A binder for the Anopheles follicle cell protein 3C-1 faced a site of mixed chemistry. An exposed strand offered backbone groups for hydrogen bonding, while the neighbouring helices and loops set greasy side chains among amides and acids. The problem was to cover the nonpolar surface without leaving buried polar groups unpartnered. Every structure and every effect on binding described here was predicted by computation, not measured.

The target sequence was: MDTPRTRCTLLRLLTILVLIRAATGGKYSRFRLADVQRNSATNVPCTCAIFLTGQFNRFNRTEQPKGNPGIQLELMQHFPCTATGNKQCANKCLDSIVKHLHNSQNVICATIDRDCFRERAYLFYQNCAPRWVNSNLSAGKEFCCQNDKPMRCNLMAELIRQSLLENEATNNGTTSSGSSDEQSTANR

The starting design, a 64-residue minibinder, was: MSEEEKEIRLTKKILEEIESLLPDDGKLYFTKSNGKVVVTIKKVNGELRIRPYAKNVYFEDDDE

Predicted complex (target, then binder):
Amino acid sequence: MDTPRTRCTLLRLLTILVLIRAATGGKYSRFRLADVQRNSATNVPCTCAIFLTGQFNRFNRTEQPKGNPGIQLELMQHFPCTATGNKQCANKCLDSIVKHLHNSQNVICATIDRDCFRERAYLFYQNCAPRWVNSNLSAGKEFCCQNDKPMRCNLMAELIRQSLLENEATNNGTTSSGSSDEQSTANR
Amino acid sequence: MSEEEKEIRLTKKILEEIESLLPDDGKLYFTKSNGKVVVTIKKVNGELRIRPYAKNVYFEDDDE
């Protein structure tokens, strides 16, 4: 039951940091951002992304999504710049990402850099051209994020419902709802 | 953390999700709202290799 976690935690953290620095400093320092961006600007490698429903128009599949993707995964495999190669990239993205979406809430909320309520994840891809193509494939899981962390959607819905009830009571009780603003900036 | 770039906190839960998500032939990107890459992560021999591009990347445990 009681491991002296405090003493072991310090030693474990130091060990982990040393291992991570040795691995990153020695082996991967040559993969500079500029090299990756320059290659992407001329012939984008097959790249998979997850955008949530608040980031794009589901009814206009050519519209580019907005904001940070929840996941952005470059595949080190190259596919030809043809219709066949684009299908191969799309299929590889499907195989690589969609089955993991149910278990990716912490990554998605940490990356998306905004709050969200009951949004679903859609798979997008790029191959050769620097333009996202909407695959129109989604997992059924709804995502709720607050302050870069996942939140249970039922809890978030209850908080929203209680806020609406307080706003209604404020309007009847003459208490100003200006602290919450009628602008409904909570959807921000 | 008012005008500085937002901190990126790589927790144990986040790293576990990345490990299950990331194929051996893939590279995961963390970006900021301006599209600037902050971290890249690859899997080499089953271990995550993390390359930070900014000083505001931290590792921490998932307490509570």

In the starting model, the binder's first helix lay against the target's helical surface, with binder Leu21 resting on target Ile71, Ile97 and His100. Binder Lys27 and Tyr29, in the second strand, paired backbone to backbone with target Glu74 and Gln72. Each trial altered the best design so far and was compared with it.

The first trial, E17Y/S20W/F30Y, gave a far lower predicted affinity. Binder Glu17 had hydrogen-bonded to target Asn106 and to the backbone of Asn106 and Val107, while the backbone of binder Ser20 had bonded to target His100. Binder Phe30 had only grazed target Thr111. The variant could not be placed reliably; lost hydrogen bonds and crowding by the new rings were both plausible causes.

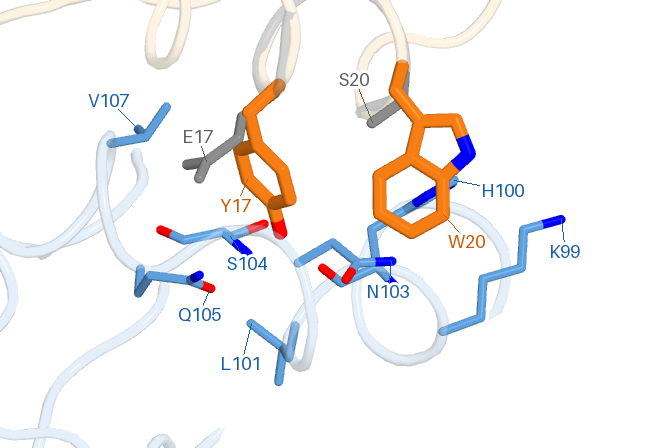
E17Y/S20W laid onto the earlier pose near target His100, Asn103 and Val107, with old side chains gray, new ones orange and target residues blue. Throughout, dashed lines are the polar contacts of just the one model drawn; a bond that most other predictions lack is treated as absent in the text.

Y53W left predicted affinity essentially unchanged. Binder Tyr53 had leaned on target Leu33, whereas the tryptophan found no lasting partner in a shifted pose, suggesting that this loop contact was dispensable.

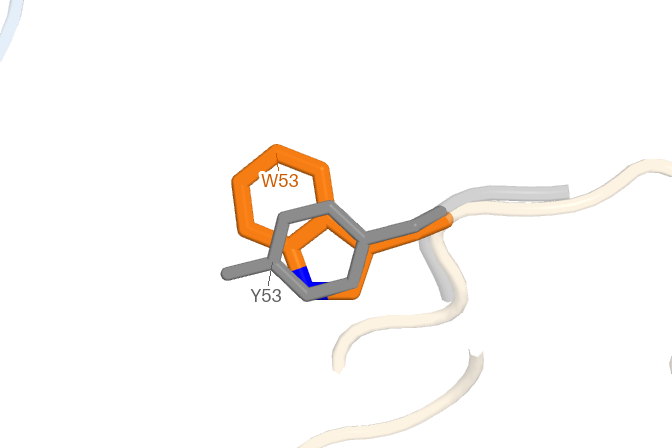
Y53W with the old binder laid onto the new pose and no target residue near enough to draw.

With E17I/L22H/D25R, predicted affinity was far lower, and no dependable pose emerged. Binder Leu22 had merely brushed target Leu73, and binder Asp25 target Glu74 and Met76. Isoleucine cannot supply the side-chain hydrogen bonds of Glu17, which made that substitution a suspect, although the others could have contributed.

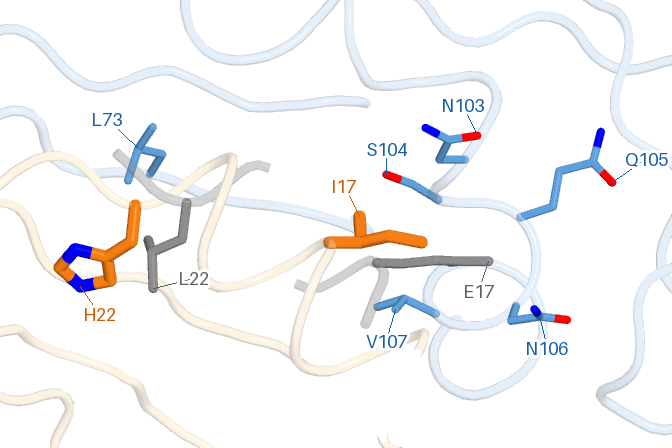
E17I/L22H with target Leu73 and the stretch from Asn103 to Val107.

S33N raised predicted affinity greatly and became the best design so far. The binder's loop serine had lightly touched target Asn68 and Asp113, and the asparagine only skimmed Asn68. As the pose moved, binder Leu28 settled on target Leu73 and binder Thr31 lost its backbone hydrogen bond to target Asn68. The new residue's contacts did not explain the gain, which may have come from reseating the adjoining strand.

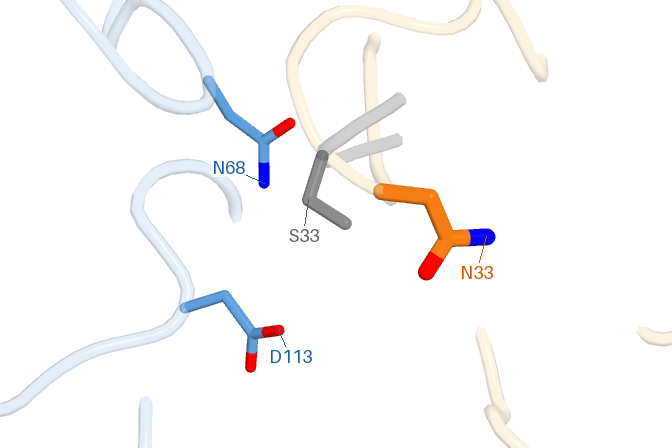
S33N with target Asn68 and Asp113.

Predicted affinity was about the same after S20Q, which was not kept. The longer side chain reached target Asn103 with a hydrogen bond, and the backbone bond to target His100 persisted. Elsewhere, binder Lys32 gained a salt bridge to target Asp148 while binder Asp25 stopped packing against target Met76.

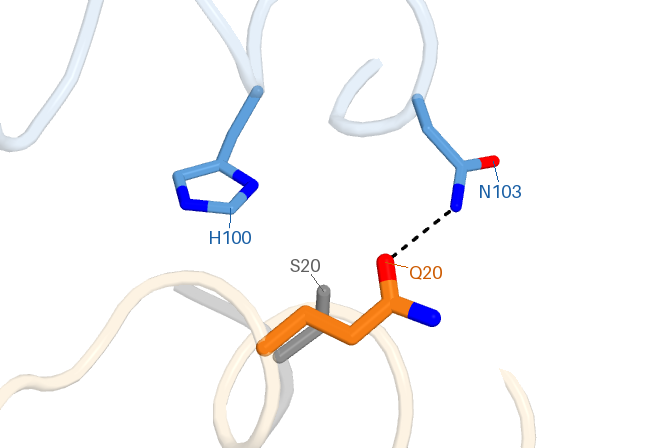
S20Q beside target His100 and Asn103.

E17I/Y29H/E60F lowered predicted affinity. Binder Ile17 still lay against target Asn103 and Val107, but the glutamate's hydrogen bonds were gone. Binder His29 preserved the pairing with target Gln72 and the hydrogen bond to Glu74, though not the packing on Glu74, and neither residue at binder position 60 engaged the target steadily. In the altered pose, binder Thr31 gained a bond to target Asn68, but binder Ile18 left target Val107 and binder Asp25 unpaired from target Met76. Nonpolar contact at position 17 seemed a poor exchange for hydrogen bonding, though it was not tested alone.

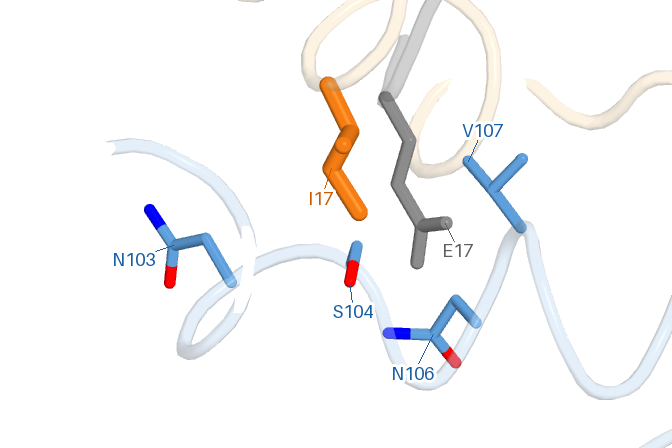
E17I near target Asn103, Ser104, Asn106 and Val107, with the old binder laid onto the new pose.

For D25G/G26A/F30L, predicted affinity was higher, and all three substitutions were carried forward alongside S33N. Binder position 25 gave up its backbone pairing and packing with target Met76, and Ala26 lightly touched target Leu73 through Met76. Binder Phe30 had rested on target Ala110, whereas the smaller leucine just reached Val107 and Thr111. The pose shifted, bringing binder Ile14 onto target Val107 and letting binder Thr31 hydrogen-bond to target Asn68. A better overall fit may have outweighed the local losses, but no single substitution could be credited.

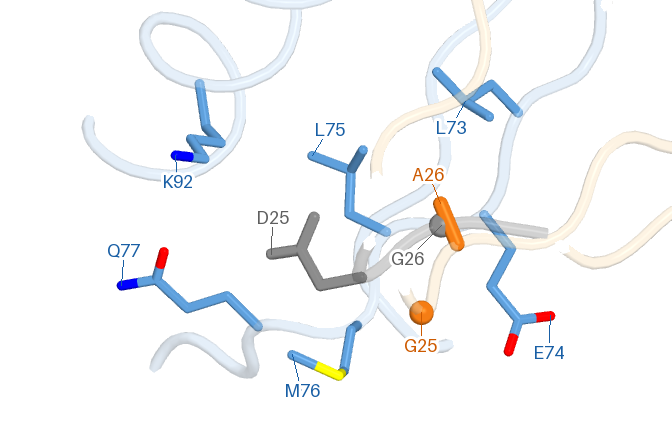
D25G/G26A along target Leu73, Glu74, Leu75 and Met76.

On this new background, S20Q made no appreciable difference to predicted affinity. The binder's serine had grazed target His100, and the glutamine added only a glancing contact with target Asn103.

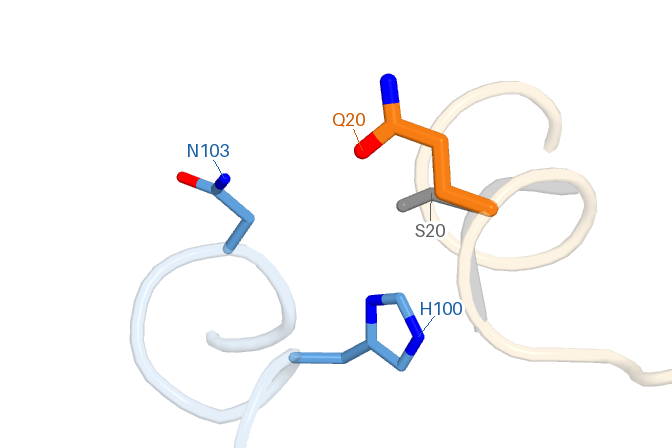
S20Q with target His100 and Asn103.

I14V/L21I/K32D brought a far lower predicted affinity. Binder Val14 retained the packing on target Asn106 and Val107, but Ile21, branched closer to the backbone than leucine, kept only target His100 and lost Ile71 and Ile97. Binder Lys32 had hydrogen-bonded to the backbone of target Ala110 and lain against Asp113; the aspartate did neither and merely brushed Asn68. Binder Leu28 also left target Leu73 as the pose changed, so the damage may have had several sources.

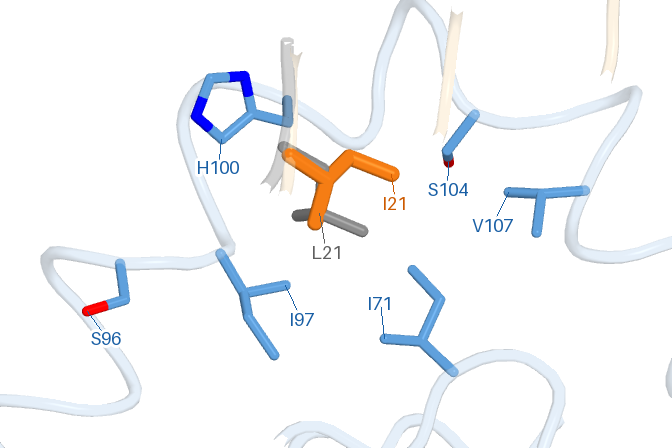
L21I among target Ile71, Ile97, His100 and Val107.

Predicted affinity was also far lower with S20Q/K27I/K32D. Binder Gln20 hydrogen-bonded to target His100 and Asn103, and Ile27 maintained the backbone pairing with target Glu74. Binder Asp32 bonded through its backbone to target Asn68 but lacked the lysine's contacts, while binder Thr31, Asn34 and Gly35 lost their bonds to Asn68. Suspicion fell on K32D, the substitution shared with the previous trial.

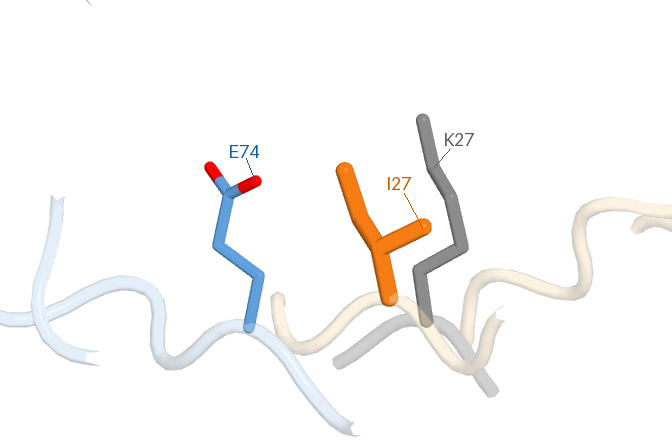
K27I beside target Glu74.

S20Q/K27I/L28M yielded a predicted affinity level with the best design so far. Binder Gln20 made the same bonds, Ile27 added packing to its pairing with target Glu74, and Met28 lay on target Leu73 as leucine had. The tolerance of S20Q and K27I here strengthened the case against K32D.

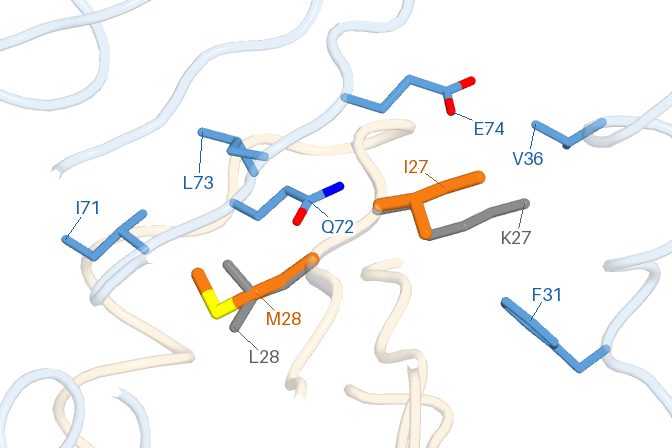
K27I/L28M near target Gln72, Leu73 and Glu74, with the old binder laid onto the new pose.

After K6A/S20M/K32T, predicted affinity was far lower. Binder Ala6 could not reproduce the salt bridge from Lys6 to target Asp113, and Thr32 only grazed target Asn68, so both lysines beside that acid were gone. Binder Met20 made a backbone bond to target His100, but binder Ile14 left target Val107 and binder Asn34 lost its bond to Asn68. Removing positive charge near Asp113 was a likely cause, although the lysines' shares could not be separated.

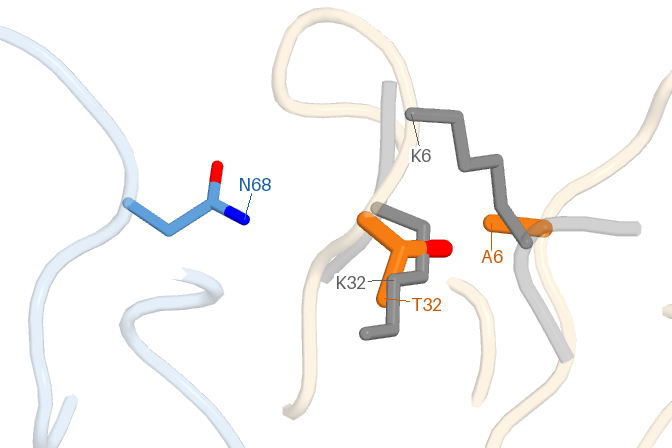
K6A/K32T with target Asn68, the old binder laid onto the new pose.

K32D alone made predicted affinity far lower. The contacts with target Ala110 and Asp113 vanished, and binder Asn34 and Gly35 released target Asn68 as the pose shifted. New contacts from binder Leu22 to target Leu73 and from binder Asn33 to target Asp113 did not compensate. Lysine probably suited this position because its long, positive side chain could donate to a backbone carbonyl beside an acid. Aspartate and threonine both lack that reach, and aspartate may also have been repelled.

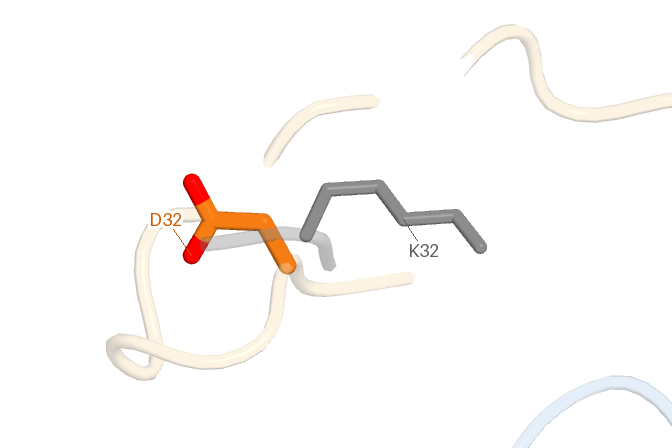
K32D with the old binder laid onto the new pose and no target residue close enough to show.

L28M by itself left predicted affinity much as it was. The methionine touched target Ile71, Gln72 and Leu73 lightly, where leucine had packed on Leu73, and binder Leu21 lost contact with target Ile97. Either hydrophobic side chain appeared adequate.

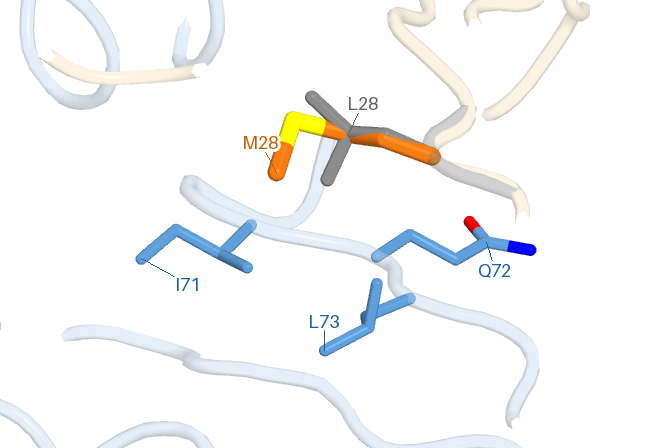
L28M near target Ile71, Gln72 and Leu73, with the old binder laid onto the new pose.

E17L/S20N/K27Q resulted in a far lower predicted affinity and no trustworthy pose. Binder Ser20 had scarcely met target His100, and binder Lys27 had paired with target Glu74 through its backbone; both positions had tolerated other substitutions. The likeliest cause was therefore the loss of Glu17's hydrogen bonds to target Asn106 and Val107.

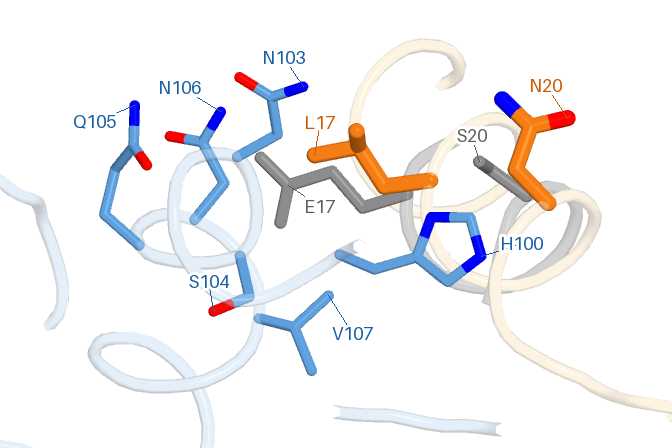
E17L/S20N with target His100 and the stretch from Asn103 to Val107.

The best design overall carried D25G/G26A/F30L/S33N. Its predicted affinity was far higher than that of the starting design, and its interface was modelled with confidence.

Its sequence was: MSEEEKEIRLTKKILEEIESLLPDGAKLYLTKNNGKVVVTIKKVNGELRIRPYAKNVYFEDDDE

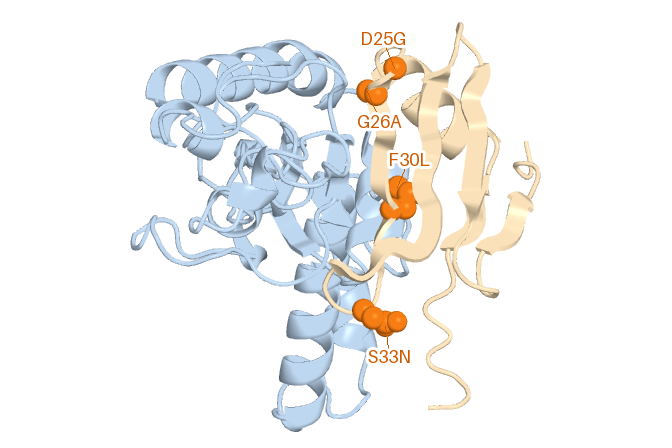
The final complex, with the target pale blue, the binder pale orange and side chains that differ from the start shown as orange spheres.

The predictions favored a binder with polar anchors around a hydrophobic centre. The clearest preference was for a long, positive side chain at binder position 32, facing target Ala110 and Asp113, with Lys6 nearby. Glutamate was favored at binder position 17 for its hydrogen bonds to target Asn106 and Val107, although it was only ever replaced alongside other residues. Binder Ile14, Ile18, Leu21, Pro23 and Leu28 covered the nonpolar surface formed by target Ile71, Leu73, Ile97 and Val107. Binder positions 27 and 29 paired with the target strand, while Thr31, Asn34 and Gly35 held target Asn68, in a pose reached with Asn33 and the combination of Gly25, Ala26 and Leu30. Positions 20, 27 and 28 tolerated some variation without predicted gain. The changes to avoid were an acidic or short residue at position 32, a hydrophobic or aromatic one at 17 and, less certainly, loss of Lys6 or Leu21.